Student: The target is the hydrogenase maturation protease from Candidatus Aenigmatarchaeota archaeon.

Target sequence: MKIYAFGNPILRKDSLALRVAERLKKKFPAIEFKEFDTAEDLEGEALYVMDVAEGIEEVKLIENLDLVETRKIFSLHDYDLSYELKLLKKIGKIKKVFLICIPAGMEEDEAMKQVESQIHLILKK

Starting minibinder: SVDEEIEGAKKRIQLYKDSFFILVDMLKKESDTIEREELIALIEFALMKYFQNKALLKFFQELKAALQ

Predicted structure:
Amino acid sequence: MKIYAFGNPILRKDSLALRVAERLKKKFPAIEFKEFDTAEDLEGEALYVMDVAEGIEEVKLIENLDLVETRKIFSLHDYDLSYELKLLKKIGKIKKVFLICIPAGMEEDEAMKQVESQIHLILKK
Amino acid sequence: SVDEEIEGAKKRIQLYKDSFFILVDMLKKESDTIEREELIALIEFALMKYFQNKALLKFFQELKAALQ
Repeated sequence: MKIYAFGNPILRKDSLALRVAERLKKKFPAIEFKEFDTAEDLEGEALYVMDVAEGIEEVKLIENLDLVETRKIFSLHDYDLSYELKLLKKIGKIKKVFLICIPAGMEEDEAMKQVESQIHLILKK
Repeated sequence: SVDEEIEGAKKRIQLYKDSFFILVDMLKKESDTIEREELIALIEFALMKYFQNKALLKFFQELKAALQ
């Protein structure tokens, strides 16, 4: 199982998903955590992405990419991530996308706990 | 590295070029208004990304030449 973490390591709020991913590597050695870099290498049946978002209070797992228009959840990185994932899904490079959204202001230890809970739910499926 | 950025840009140029033509073919076959609007938005996104990566490729190629 591979989980991509998206973020900017230079900007503190924008690095939360990257920092959580680094800590999760120790707890889930069978899971490959990768920094999301560029779209050209993304392909497969399912893609798991971790990213920080505004407008939420708890960590959420999103399986439907309509979130931006109907749920008022916005990625901190840029608008392009949702379009990128929608494009890759539409053209058939990926079949399913699972977005783990982390509240932008959440304390790192709490984000770690809640993301860990979401990973356990994913692994049960 | 500059060489990795050049290769990444080339791959992205090809990805978005291929995506554009795939999406245009889908649009030709789609009759639902909402689906057509989504396809048009994705086509515009692919086109924008294509040109952005062409500019990035040129930038990094010039940077590589300047560093020699």

Tutor: Every structure and outcome here is a computer prediction, with nothing measured in a lab.

Student: What does Ser19 to Ala do, in the binder's first helix?

Tutor: It is computed to be favorable and enters the parent sequence. Like serine, alanine rests against the target's Leu87 and Ile91, but a methyl group probably suits these hydrophobic neighbors better than a hydroxyl does. Binder Lys49 also gains a salt bridge to target Glu84.

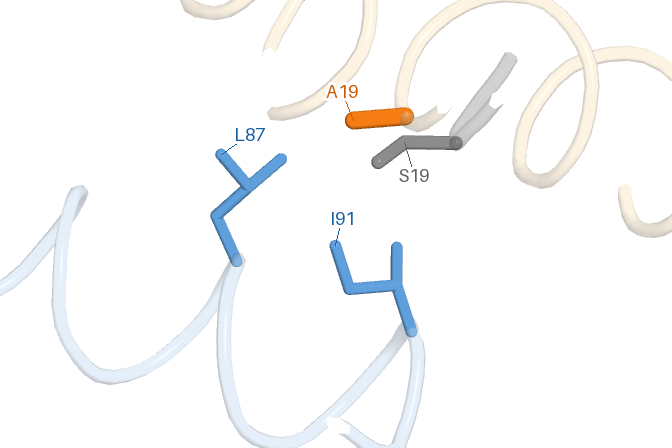
Ser19 to Ala, with the old side chain gray, the new one orange, and target Leu87 and Ile91 blue. These views use one predicted model apiece and draw its polar contacts as dashes; only those that persist from model to model count as bonds in the text.

Student: What about Ala46 to Gly, in the second helix?

Tutor: The modelled interaction gets much weaker, so alanine stays. Ala46 only grazes target Leu87, and the variant cannot be placed reliably. Such a light contact explains little; glycine's flexibility may destabilize the helix.

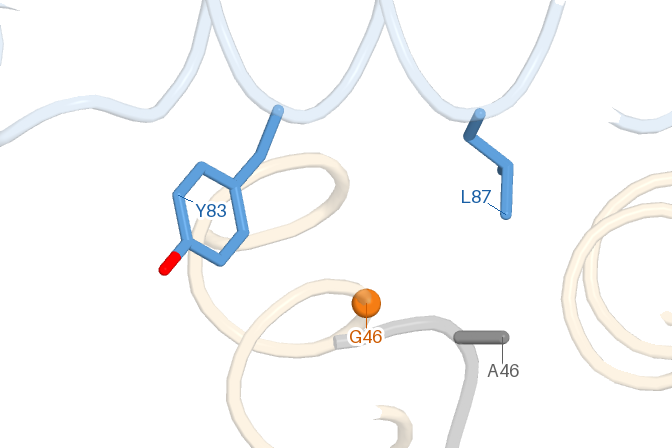
Ala46 to Gly, overlaid on the parent's pose, with target Tyr83 and Leu87.

Student: And Arg12 to Tyr, in the first helix?

Tutor: That is computed to be unfavorable and is dropped. Tyrosine still touches target Ala39 and adds packing and a backbone hydrogen bond at Thr38, but loses arginine's salt bridge to Asp37. Binder Lys11, Leu15 and Tyr16 also lose contacts with that loop. The gains apparently cannot compensate.

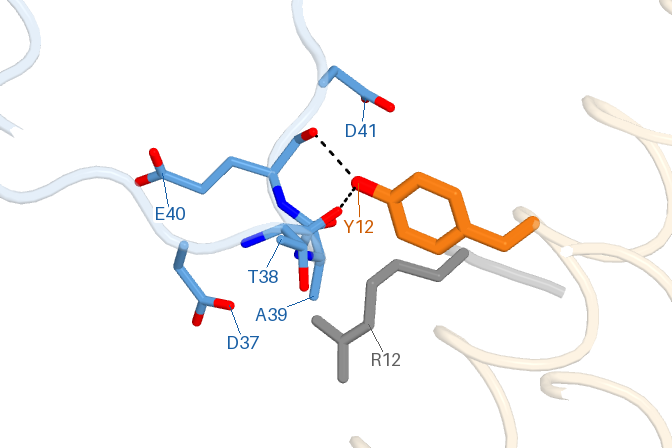
Arg12 to Tyr beside target Asp37, Thr38, Ala39, Glu40 and Asp41.

Student: How does Glu35 to His fare, in the second helix?

Tutor: The modelled interaction weakens, and glutamate stays. Glu35 forms a salt bridge with target Lys90, whereas the largely neutral histidine finds no lasting partner. Losing that charge pair is the likely cost.

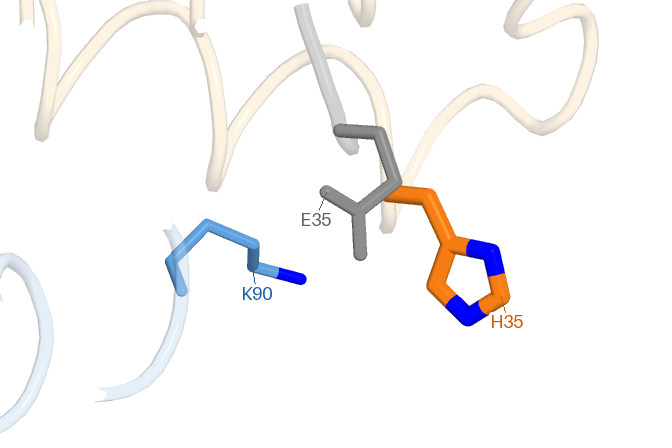
Glu35 to His near target Lys90.

Student: In the same helix, what comes of Phe45 to Tyr?

Tutor: It is computed to be about neutral and is not adopted. Tyrosine preserves the ring's packing against target Tyr83 and Glu84, reaches Leu87, and hydrogen bonds to Glu84 and the Asp80 backbone. However, binder Lys49 loses its salt bridge to Glu84, perhaps offsetting those gains.

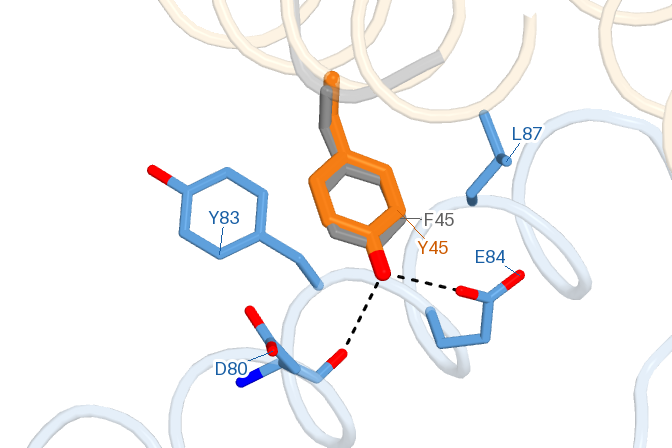
Phe45 to Tyr among target Asp80, Tyr83, Glu84 and Leu87.

Student: What about Met26 to Asp, in the first helix?

Tutor: This change is computed to be strongly unfavorable, so methionine remains. Met26 lies against target Lys90, which the shorter aspartate hardly reaches despite its opposite charge. Farther off, binder Arg12 switches from target Asp37 to Glu40. Lost nonpolar packing and this rearrangement may both contribute.

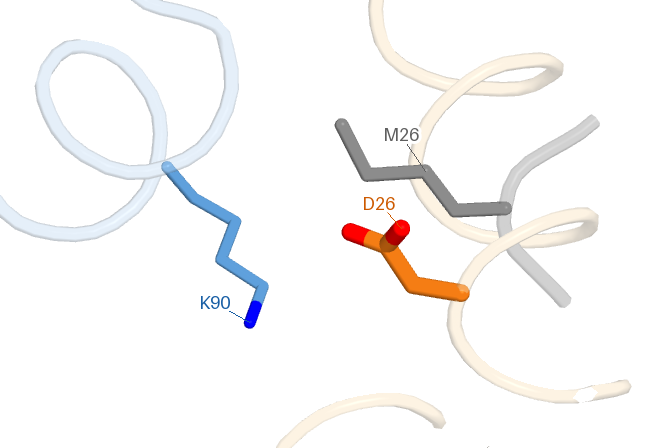
Met26 to Asp near target Lys90.

Student: Back in the second helix, what does Phe45 to Gln do?

Tutor: The modelled interaction gets weaker, and phenylalanine stays. Glutamine hydrogen bonds to target Asp80 and touches Tyr83 and Leu87, but no longer packs against Glu84. Binder Ala19 and Leu39 lose packing too. Since tyrosine is tolerated, this position seems to prefer an aromatic ring.

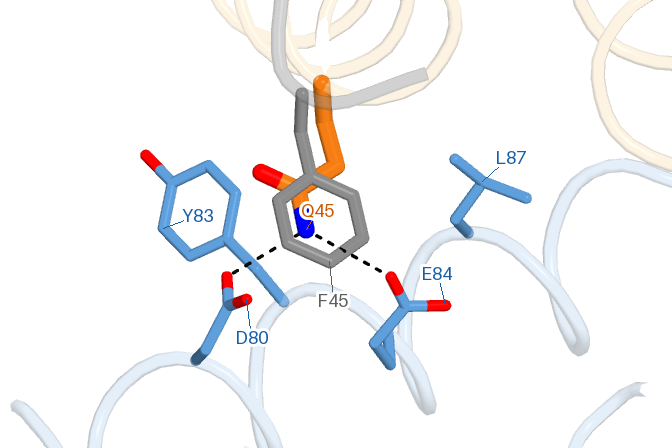
Phe45 to Gln among target Asp80, Tyr83, Glu84 and Leu87.

Student: And Tyr16 to Gln, in the first helix?

Tutor: It is computed to be highly unfavorable and is discarded. Tyrosine hydrogen bonds to target Thr38 and Glu84 while lying against Glu84 and Leu87. The variant has no dependable docked structure, but the smaller glutamine plausibly cannot span the target's loop and helix in the same way.

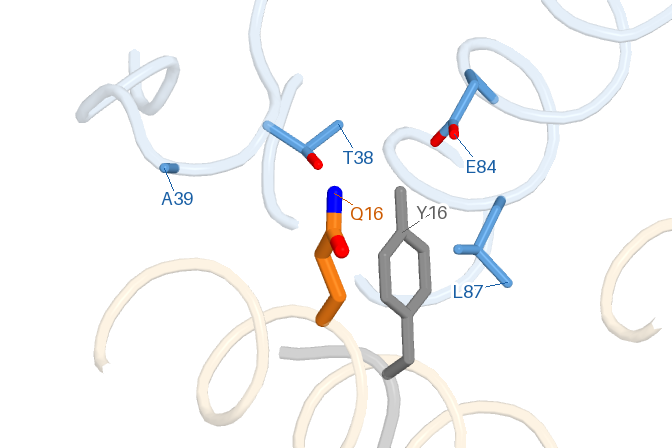
Tyr16 to Gln, overlaid on the parent's pose, with target Thr38, Ala39, Glu84 and Leu87.

Student: Farther along that helix, how does Leu23 to Trp turn out?

Tutor: The modelled interaction becomes far weaker, so leucine is retained. It fits against target Lys90 and Ile91, where tryptophan may be too bulky, although the variant's placement is too uncertain to show a clash.

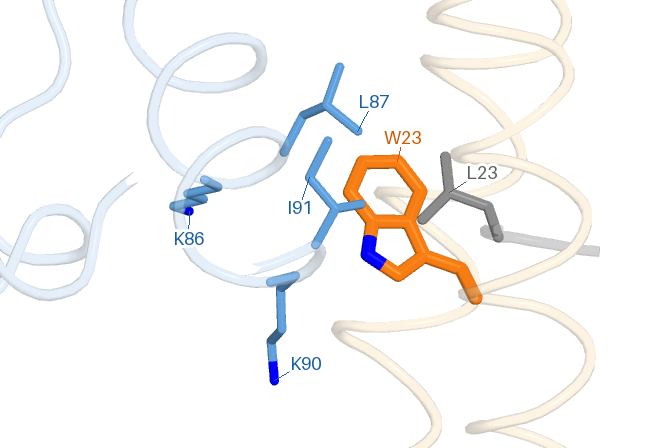
Leu23 to Trp with target Lys86, Leu87, Lys90 and Ile91.

Student: What happens with Leu39 to Phe, in the second helix?

Tutor: That is computed to be very unfavorable and is left out. Leucine leans on target Lys90, while no trustworthy arrangement emerges with phenylalanine. A large, rigid ring may not fit here.

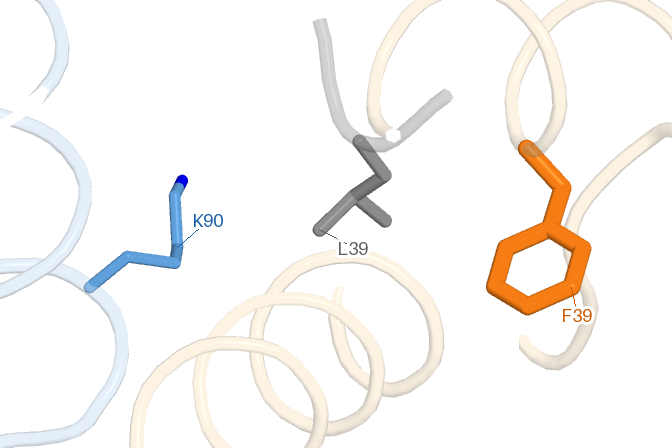
Leu39 to Phe, overlaid on the parent's pose, with target Lys90.

Student: What about Gly8 to Lys, in the first helix?

Tutor: The modelled interaction gets stronger, and Lys8 joins Ala19 in the parent sequence. Glycine scarcely reaches target Ala39, whereas lysine settles against it, and binder Leu15 gains contact with target Leu88. No new salt bridge appears, so added packing or a steadier helix may be responsible.

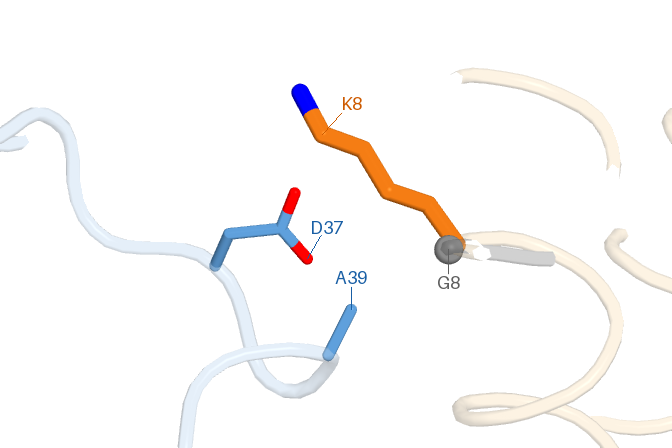
Gly8 to Lys near target Asp37 and Ala39.

Student: And Ser31 to Thr, in the binder's connecting loop?

Tutor: The modelled interaction is essentially unchanged, so serine stays. Neither small polar residue keeps contact with the target.

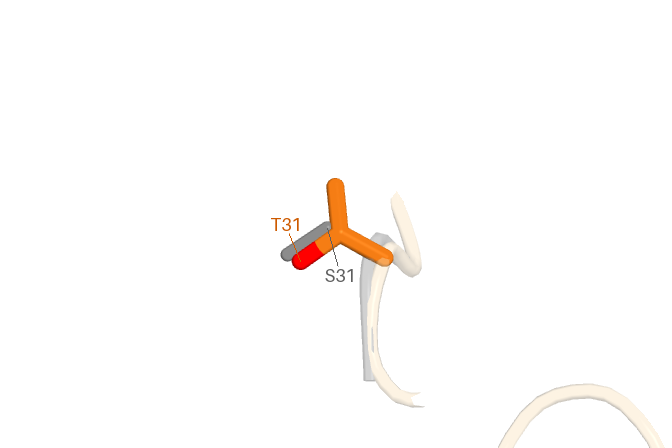
Ser31 to Thr, with no target residue close enough to draw.

Student: What does Phe60 to Tyr do, late in the second helix?

Tutor: It is computed to be roughly neutral and is not kept. With or without the hydroxyl, the ring has no steady partner on the target.

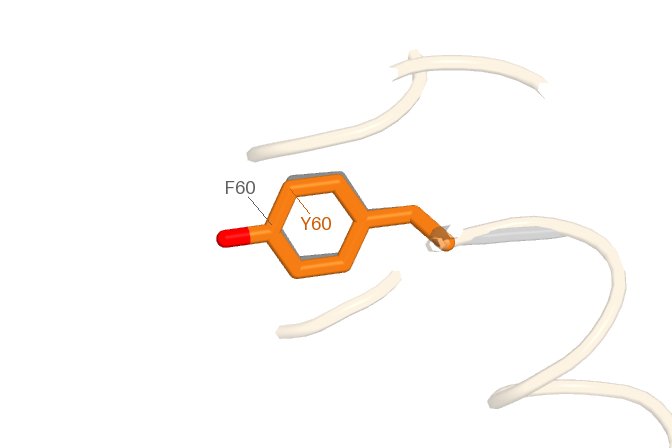
Phe60 to Tyr, with no target residue in drawing range.

Student: Earlier in that helix, how does Glu38 to Asp fare?

Tutor: The modelled interaction holds about level, and glutamate remains. The shorter aspartate loses the salt bridge to target Lys90, suggesting that this pairing matters less than the one from binder Glu35.

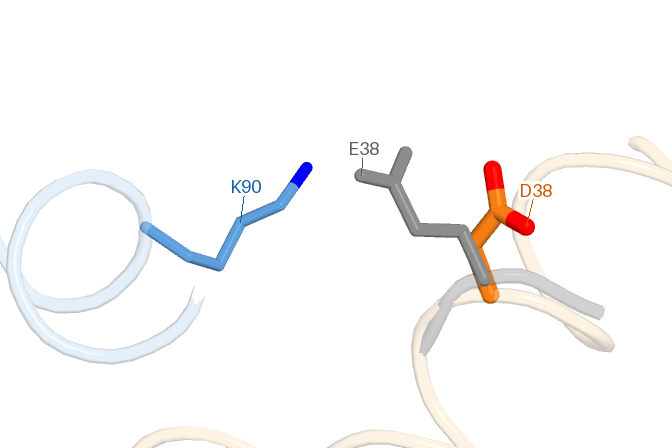
Glu38 to Asp near target Lys90.

Student: Next door, what about Leu39 to Asp?

Tutor: This trial is computed to be about neutral, leaving the parent sequence as it is. Aspartate replaces packing against target Lys90 with a salt bridge, while binder Glu38 loses its own bridge to that lysine. Given the phenylalanine result, size or shape seems more restrictive here than polarity.

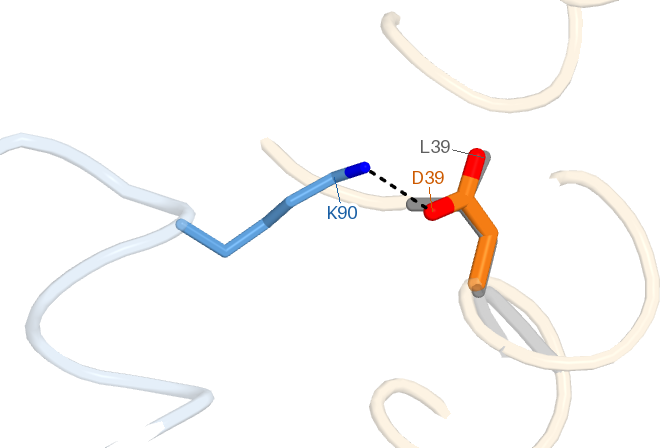
Leu39 to Asp near target Lys90.

Student: And Phe51 to Gln, also in the second helix?

Tutor: The modelled interaction barely shifts, and the change is not adopted. Neither the ring nor the amide consistently engages the target.

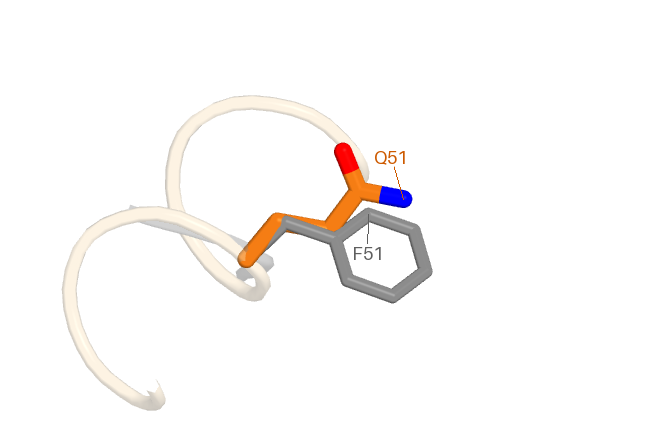
Phe51 to Gln, with no target residue near enough to show.

Student: What comes of Leu23 to Met, in the first helix?

Tutor: It is computed to make little difference, so leucine stays. Both residues touch target Leu87, Lys90 and Ile91, though binder Leu15 loses contact with target Lys93. Flexible methionine presumably adapts to a space that tryptophan cannot.

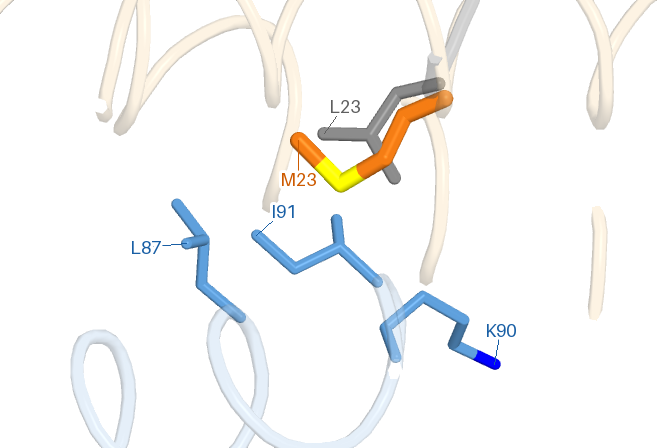
Leu23 to Met with target Leu87, Lys90 and Ile91.

Student: In the same helix, what does Arg12 to Leu do?

Tutor: The modelled interaction gets weaker, and arginine is kept. Leucine rests on target Thr38 and Ala39 but cannot pair with Asp37, and binder Lys11, Leu15 and Tyr16 again lose loop contacts. Together with the tyrosine trial, this suggests that arginine's salt bridge helps align its neighbors.

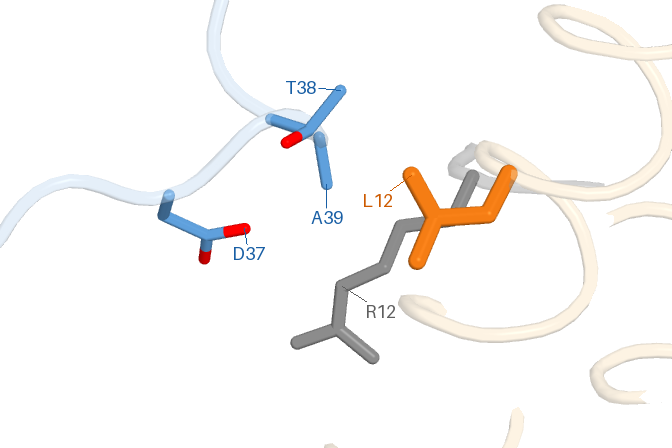
Arg12 to Leu beside target Asp37, Thr38 and Ala39.

Student: Which design comes out best overall?

Tutor: The one combining Ser19 to Ala and Gly8 to Lys. Its modelled interaction is much stronger than the starting design's, and its interface is predicted with confidence.

Final sequence: SVDEEIEKAKKRIQLYKDAFFILVDMLKKESDTIEREELIALIEFALMKYFQNKALLKFFQELKAALQ

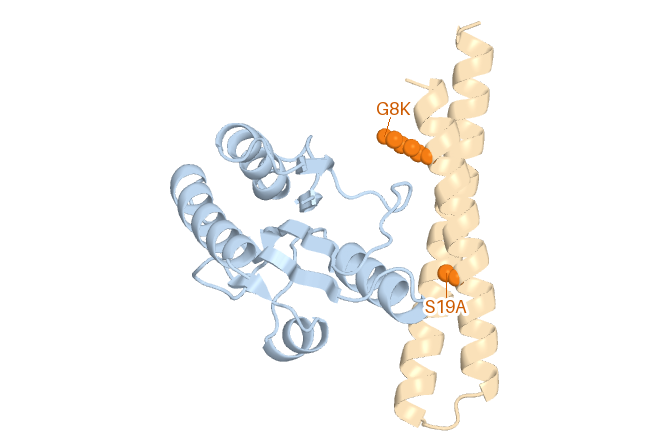
The final complex, with the target pale blue, the binder pale orange, and the side chains from Gly8 to Lys and Ser19 to Ala as orange spheres.

Student: What does this target want from a binder?

Tutor: The predictions favor nonpolar packing over the target's Leu87 and Ile91, with alanine at binder position 19 and leucine or methionine at 23. They favor aromatic rings beside target Glu84: tyrosine at 16, and phenylalanine or tyrosine at 45. Along the target's loop, they prefer binder Arg12 paired with Asp37 and binder Lys8 against Ala39. Target Lys90 is best served by packing from binder Met26 and a negative charge from Glu35, while binder positions 38 and 39 each tolerate aspartate.

They argue against bulky rings at binder positions 23 and 39, glycine at 8 or 46, glutamine at 16 or 45, aspartate at 26, and giving up the charge at 12 or 35.